User: A loop tryptophan marks this site on the bovine Mth938 domain-containing protein, the target of my nanobody.

Target: MSSPEIASLSWGQMKVQGSTKIYKDCKVWPGGSRDWDWRETGTEHSPGVQPADVEEVVEKGVQILVIGRGMSEALKVPPSTVEYLKKKGIDVRVLQTEQAVKEYNALATQGIRVGGVFHSTC

Starting nanobody: QWQLVESGGGLVQAGGSLRLSCTASGFTISNYDMGWYRQTAGNEREWVAFIDTDGYTGYADSVKGRFTISRDNAKNTVYLQMNSLKPEDTAVYYCAALDEDDPENLHWGQGTPVTVSS

A model of the two together, with the target as the first chain:
């Protein structure tokens, strides 16, 4: 299954290839996407993205996981989450969300099994 | 019922300034992230600026340094101060509120047209 491209990004709205949903926050993996609902994990901008937020994407089997930390980079990514991914053998890219989408789409177009979690507001 | 009403649009010469207002009714903006978008004919709406509930702001590259978003929660109003206007800024400007219960995540205003002449 190939990684779907992110079809568009603007503040508060993301569209993903193969999905009819408009996401504010989304998880993306080879073959799928869904809402990234911070209430499921208790995530807040600080201390930021938890291992639980990326676990589902990891379990789908990815080589690279891209984290979009917001349009203003307000979402933190603590070292514990980075270390969790490294221990799983996953290359992690933490970027401002516009840059993250560009990086993600470039990797997806190359046929790399790339996944991600993206925050489209601050 | 949530409503957002933009005002302050109009005709302005290049290099000039304009201040847009967006007044909310039916809800209190203090609990919501707010933003501005703009749209030219035949194109999708383009994000311009946002301001979160803590006052953090962000801007599209095309407007950084020229536009300033602010909020006055006591007046239930969001502003967009637009300076050094260019003909390329000509568009209909829309206020938006982040509403996670909306299928599109955003609750839109009616829009206010801005024309920047050379």
């Amino acid at each position: 299954m190939s990684s779907p491209e992110i079809a568009s990004l603007s503040w508060g709205q993301m569209k993903v290839q193969g999905s009819t949903k408009i996401y504010k926050d989304c998880k993306v993996w080879p073959g799928g996407s869904r809402d990234w609902d911070w209430r499921e994990t208790g995530t807040e901008h600080s201390p930021g993205v938890q291992p639980a937020d990326v676990e589902e994407v990891v379990e789908k089997g990815v080589q690279i996981l891209v984290i979009g930390r917001g349009m203003s980079e307000a979402l933190k990514v603590p070292p514990s989450t980075v270390e969790y991914l490294k221990k799983k053998g996953i290359d992690v890219r933490v970027l401002q969300t516009e840059q993250a989408v560009k990086e993600y789409n470039a990797l997806a177009t190359q046929g790399i099994r790339v996944g991600g979690v993206f925050h489209s507001t601050c | 019922q949530w409503q957002l009403v933009e005002s302050g649009g109009g005709l302005v010469q290049a290099g000039g300034s304009l201040r847009l207002s967006c007044t909310a009714s039916g809800f209190t903006i203090s609990n919501y992230d707010m933003g501005w978008y703009r749209q030219t004919a035949g194109n999708e709406r383009e994000w311009v600026a946002f301001i979160d509930t803590d006052g953090y702001t962000g801007y599209a590259d095309s407007v950084k340094g020229r536009f300033t978003i602010s909020r006055d929660n006591a007046k239930n109003t969001v502003y967009l101060q637009m300076n050094s206007l260019k003909p390329e800024d000509t568009a209909v400007y829309y206020c938006a509120a982040l509403d996670e219960d909306d299928p599109e995540n955003l609750h839109w205003g009616q829009g206010t047209p801005v024309t920047v002449s050379s």

How do they meet?

Model: Every structure and outcome here is a computed prediction, not a measurement. With each chain numbered sequentially, binder Asp33, Tyr37, Trp47, Phe50, Leu98 and Leu106 surround target Trp11. In the binder's CDR3 loop, Leu98, Glu100 and Asn105 touch target Lys24.

User: Is Glu104Gly with Asn105Glu an upgrade for binding?

Model: No, it's a predicted downgrade. Originally, these CDR3 residues hydrogen-bond to target Gln13 and Gly12, respectively. The variant has no reliable placement, so its contacts are unknown.

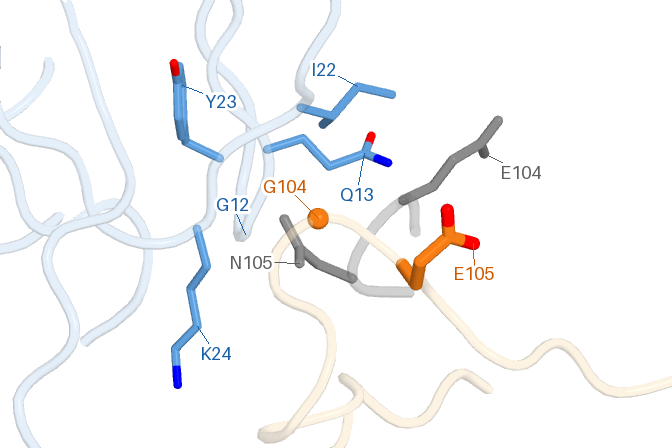
Glu104Gly and Asn105Glu, old side chains gray and new orange, with target Gly12, Gln13 and Lys24 in blue. The close-ups each come from a single predicted structure, whose polar contacts are dashed; the text goes by what most predictions agree on, which may be fewer bonds.

User: Consider Glu104Leu with Asn105Glu. Does it raise, lower or preserve binding?

Model: It lowers predicted binding. Leucine could in principle keep the old contact with target Ile22, but the pose is uncertain, and neither mutation can be blamed alone.

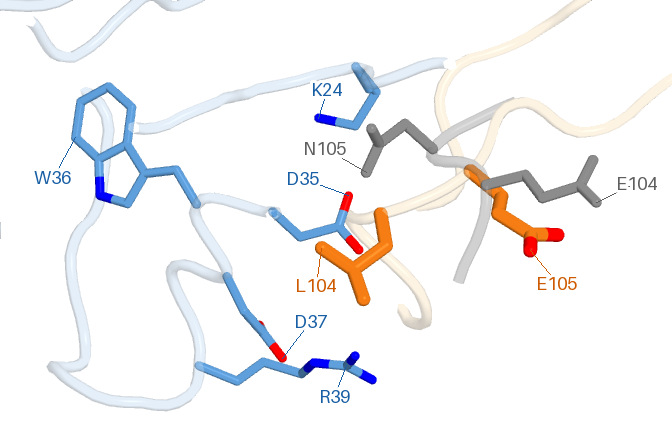
Glu104Leu and Asn105Glu, with target Lys24, Asp35 and Asp37.

User: Would Phe50Tyr disrupt binding?

Model: No, modelled binding looks undisturbed. In CDR2, Phe50 lies against target Trp11, Ser72 and Cys122. Tyrosine keeps the Trp11 contact and hydrogen-bonds to Ser72, while contacts elsewhere come and go. It isn't kept.

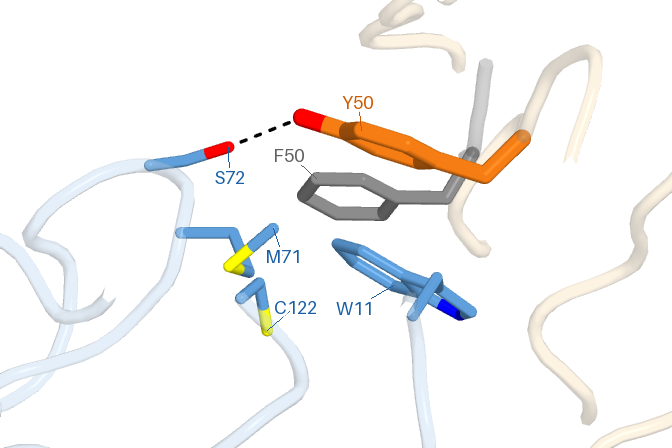
Phe50Tyr, with target Trp11, Ser72 and Cys122.

User: Is Asn105Glu with Leu106Lys an upgrade?

Model: No, a computed downgrade. Binder Leu106 rests on target Trp11 and Gln13, where a charge may be unwelcome, but two residues change and no dependable pose emerges.

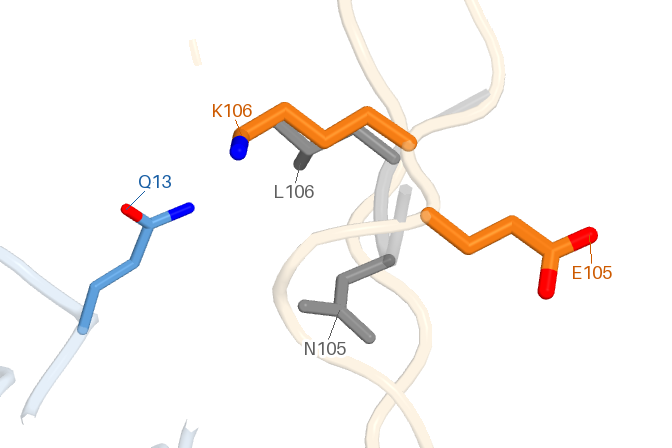
Asn105Glu and Leu106Lys, with target Gln13.

User: Does Leu106Tyr raise, lower or preserve binding?

Model: It preserves predicted binding. Tyrosine still touches target Gln13 and hydrogen-bonds to the Trp11 backbone. The pose shifts and binder Tyr37 loses its own bond to that backbone, suggesting an even trade. The starting design stays.

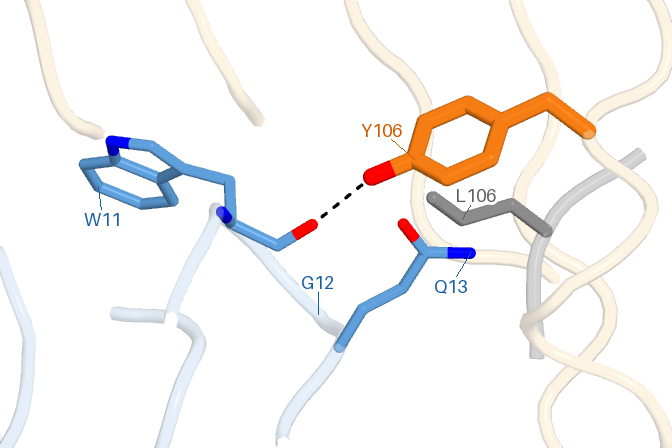
Leu106Tyr, with target Trp11, Gly12 and Gln13.

User: Would Phe50Met, Asp52Leu and Asn105Asp together disrupt binding?

Model: Yes, disruption is predicted. They replace CDR2 side chains touching target Cys122 and the asparagine bonded to target Gly12. The new arrangement is too uncertain to interpret.

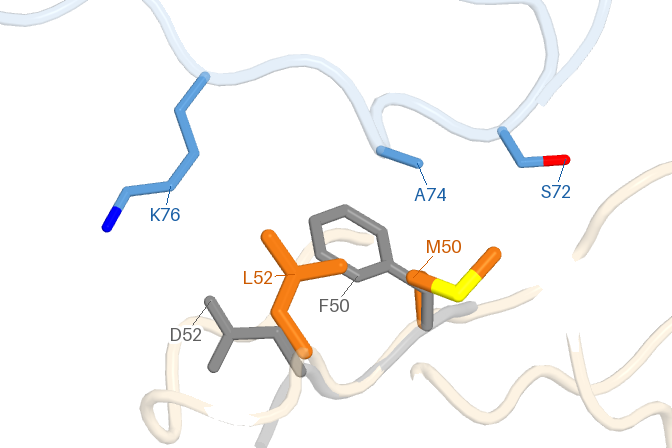
Phe50Met and Asp52Leu, with target Ser72, Ala74 and Lys76.

User: Is Leu98Asn with Asn105Glu an upgrade?

Model: No, it's modelled as a sideways move and isn't kept. Where leucine only packs, Asn98 hydrogen-bonds to target Lys24 and Thr121. However, the pose shifts and Glu105 lacks the bond to target Gly12, perhaps cancelling the gain.

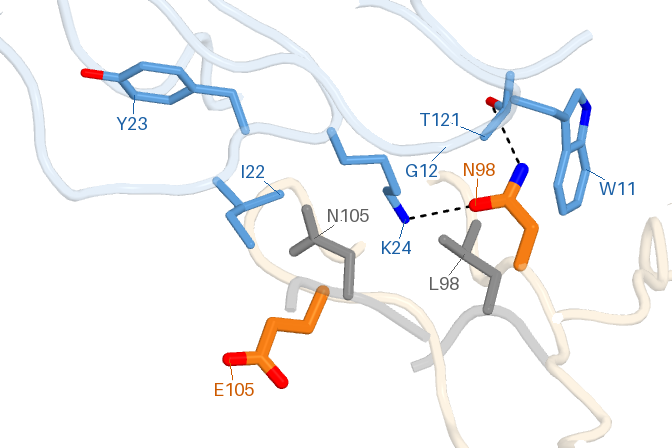
Leu98Asn and Asn105Glu, with target Gly12, Lys24 and Thr121.

User: Consider Phe50Met alone. What happens to binding?

Model: It's expected to fall. No trustworthy pose results, but since tyrosine is tolerated here, an aromatic ring against target Trp11 probably matters.

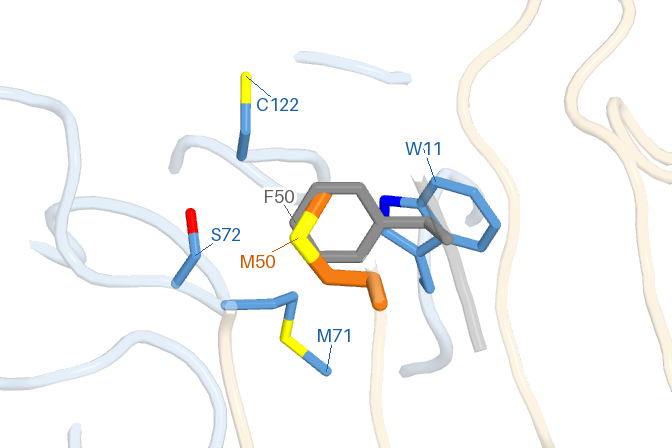
Phe50Met, with target Trp11, Met71 and Cys122.

User: Would Thr53Lys, Thr57Pro and Asn105Glu disrupt binding?

Model: Yes, slightly, in the prediction. Neither CDR2 threonine has a consistent target contact, whereas Asn105 bonds to target Gly12. With the variant's placement unresolved, the cause is unclear.

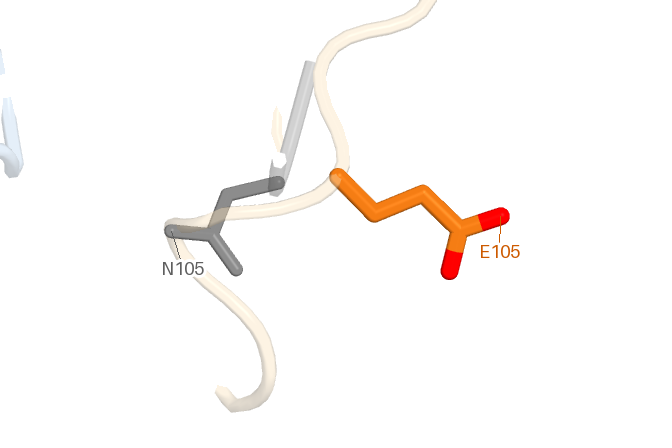
Asn105Glu, with no target residue near enough to draw.

User: Is Leu98Asp with Asn105Glu an upgrade?

Model: Yes, a large predicted upgrade, making this the best design so far. Asp98 retains leucine's contacts with target Trp11, Lys24 and Thr121, adding a salt bridge to Lys24 and a hydrogen bond to Thr121. In the shifted pose, binder Asp52 bonds to target Ser72, and Glu105 only grazes target Lys24. The earlier Asn98 variant differs only at position 98, so the negative charge probably makes the difference.

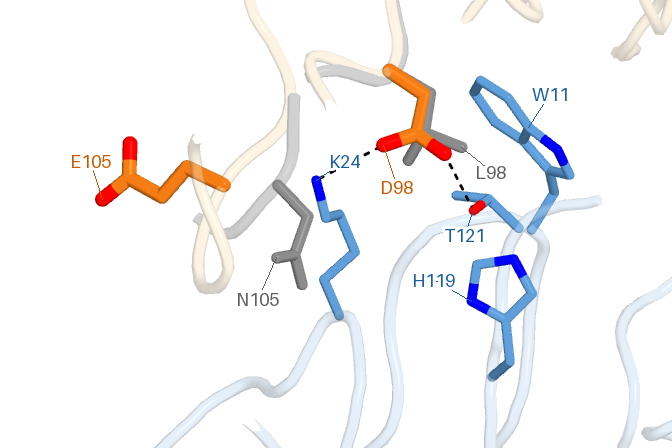
Leu98Asp and Asn105Glu, with target Trp11, Lys24 and Thr121.

User: From that design, does Asp98Asn with Glu104Gly raise, lower or preserve binding?

Model: It lowers computed binding. Asn98 hydrogen-bonds to target Lys24 and Thr121 but cannot form the salt bridge. Glycine also removes Glu104's salt bridge to target Lys21, so either loss may contribute.

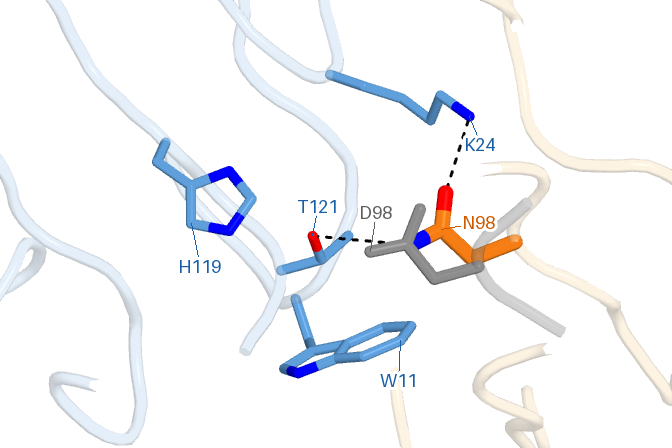
Asp98Asn, with target Trp11, Lys24 and Thr121.

User: Would Asn31Asp, Asp54Asn and Glu104Leu disrupt binding?

Model: No, they enhance predicted binding, and all carry forward. Glu104 pairs with target Lys21 but sits near the like-charged target Asp35. Leucine packs against target Asp35 and Asp37, plausibly relieving repulsion. Binder positions 31 and 54 make no lasting contact before or after, though their contribution can't be excluded.

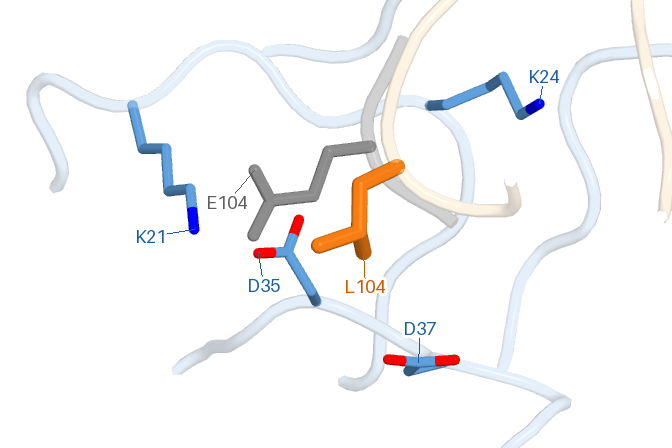
Glu104Leu, with target Lys21, Asp35 and Asp37.

User: Is Asp99His an upgrade over the best design so far?

Model: Yes, it's a modelled upgrade and is kept. Either residue merely brushes target Lys24. Binder Pro103 gains a backbone hydrogen bond to that lysine, while Glu100 loses a bond to target His45. These contacts don't clearly explain the gain.

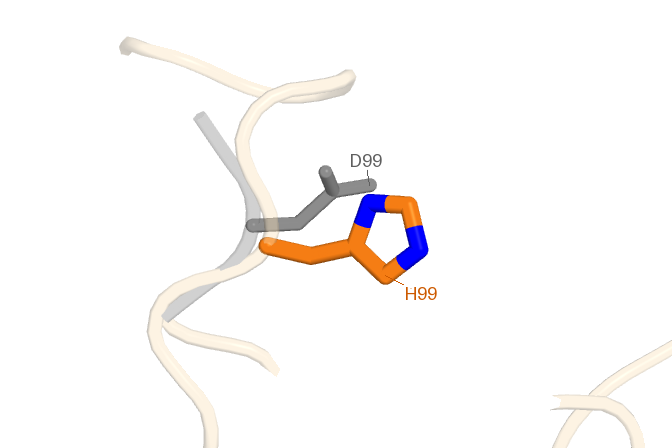
Asp99His, with no target residue near enough to draw.

User: Consider Ile29Leu, Asp98Asn and Leu104Glu. How does binding respond?

Model: It's predicted to drop sharply. Asn98 gives up the salt bridge to target Lys24, and Glu104 returns a negative charge beside target Asp35, despite regaining target Lys21. Both plausibly hurt. Binder position 29 stays off the interface, but the effects aren't separated.

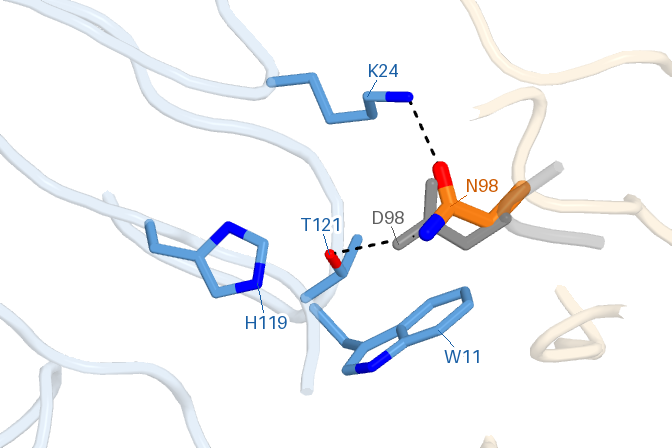
Asp98Asn, with target Lys24, His119 and Thr121.

User: Would Asp52Ser disrupt binding?

Model: Yes, modelled binding weakens. Serine still touches target Cys122 but loses the hydrogen bond to target Ser72, perhaps because it is too short.

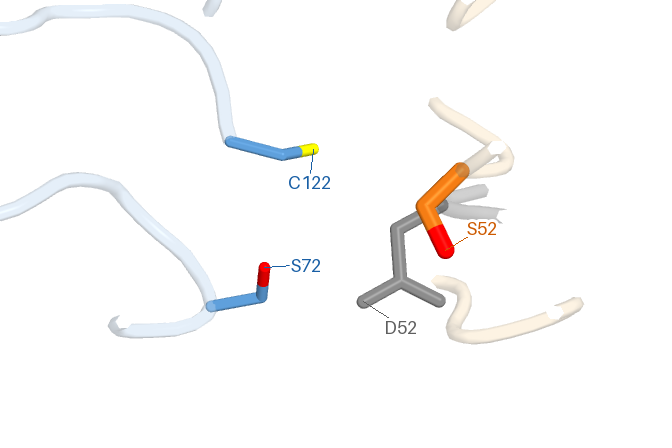
Asp52Ser, with target Ser72 and Cys122.

User: Is Pro103Glu an upgrade?

Model: No, a predicted sideways move, so proline stays. Glutamate loses the packing against target Arg39 but keeps the bond to target Lys24. That bond uses the binder's backbone, which may explain the tolerance.

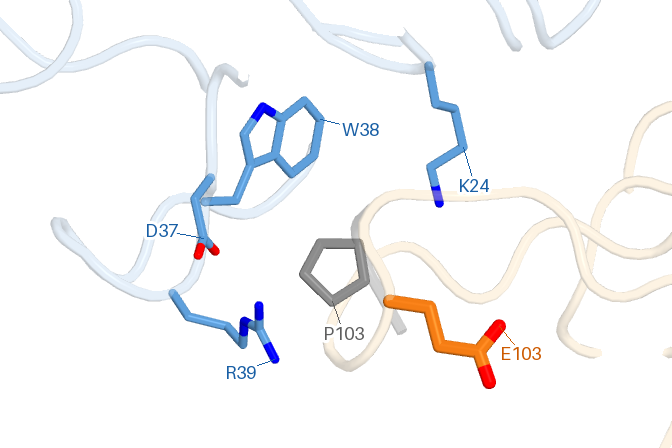
Pro103Glu, with target Lys24 and Arg39.

User: Does Gly35Met raise, lower or preserve binding?

Model: It greatly lowers predicted binding. This CDR1 glycine hardly reaches target Trp11. Methionine packs against it, but binder Tyr37 loses contacts with target Ser10 and Gln13, and binder Trp47 leaves Ser10. The added bulk probably crowds the tryptophan's pocket.

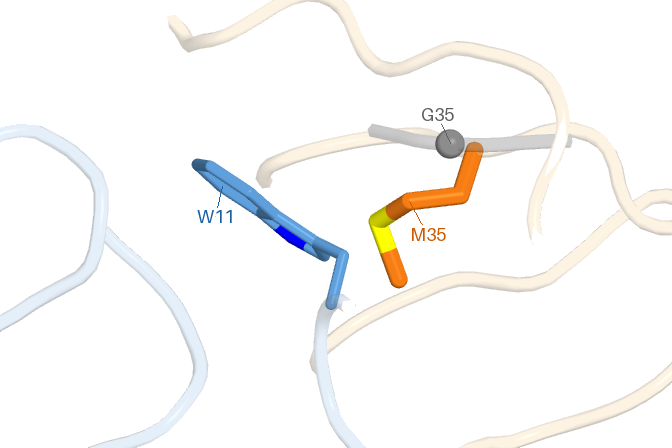
Gly35Met, with target Trp11.

User: Which design comes out best?

Model: The one carrying Asn31Asp, Asp54Asn, Leu98Asp, Asp99His, Glu104Leu and Asn105Glu. Its interface is confidently modelled, and it is predicted to bind far better than the start.

Its sequence: QWQLVESGGGLVQAGGSLRLSCTASGFTISDYDMGWYRQTAGNEREWVAFIDTNGYTGYADSVKGRFTISRDNAKNTVYLQMNSLKPEDTAVYYCAADHEDDPLELHWGQGTPVTVSS

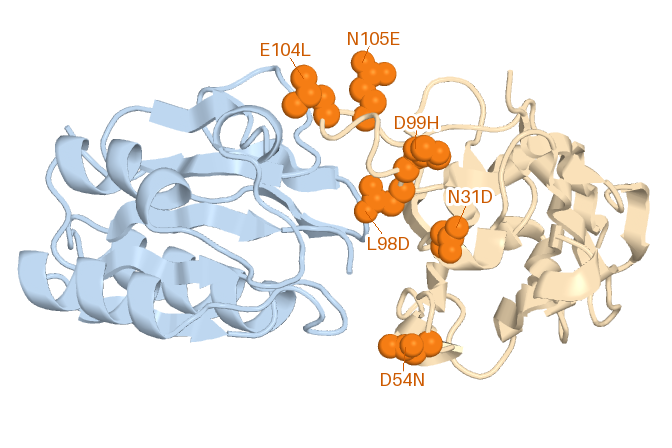
The final complex, target pale blue and binder pale orange, with changed side chains as orange spheres.

User: What does this target want from a binder?

Model: The predictions favor an aromatic and hydrophobic pocket for target Trp11, built from binder framework residues Tyr37 and Trp47, a ring at position 50, and leucine or tyrosine at 106. Binder Gly35 appears to leave the necessary room.

Around that pocket, they favor binder Asp98 for target Lys24 and Thr121, and binder Asp52 for target Ser72. The CDR3 backbone also holds target Lys24, and binder Glu44 pairs with target Lys15. Leucine at binder position 104 seems to suit target Asp35 once Asp98 is present, though it is never tested alone.

They argue against bulk at binder position 35, methionine at 50 and serine at 52, and, from combined mutations, against losing the charge at 98 or placing an acid beside target Asp35.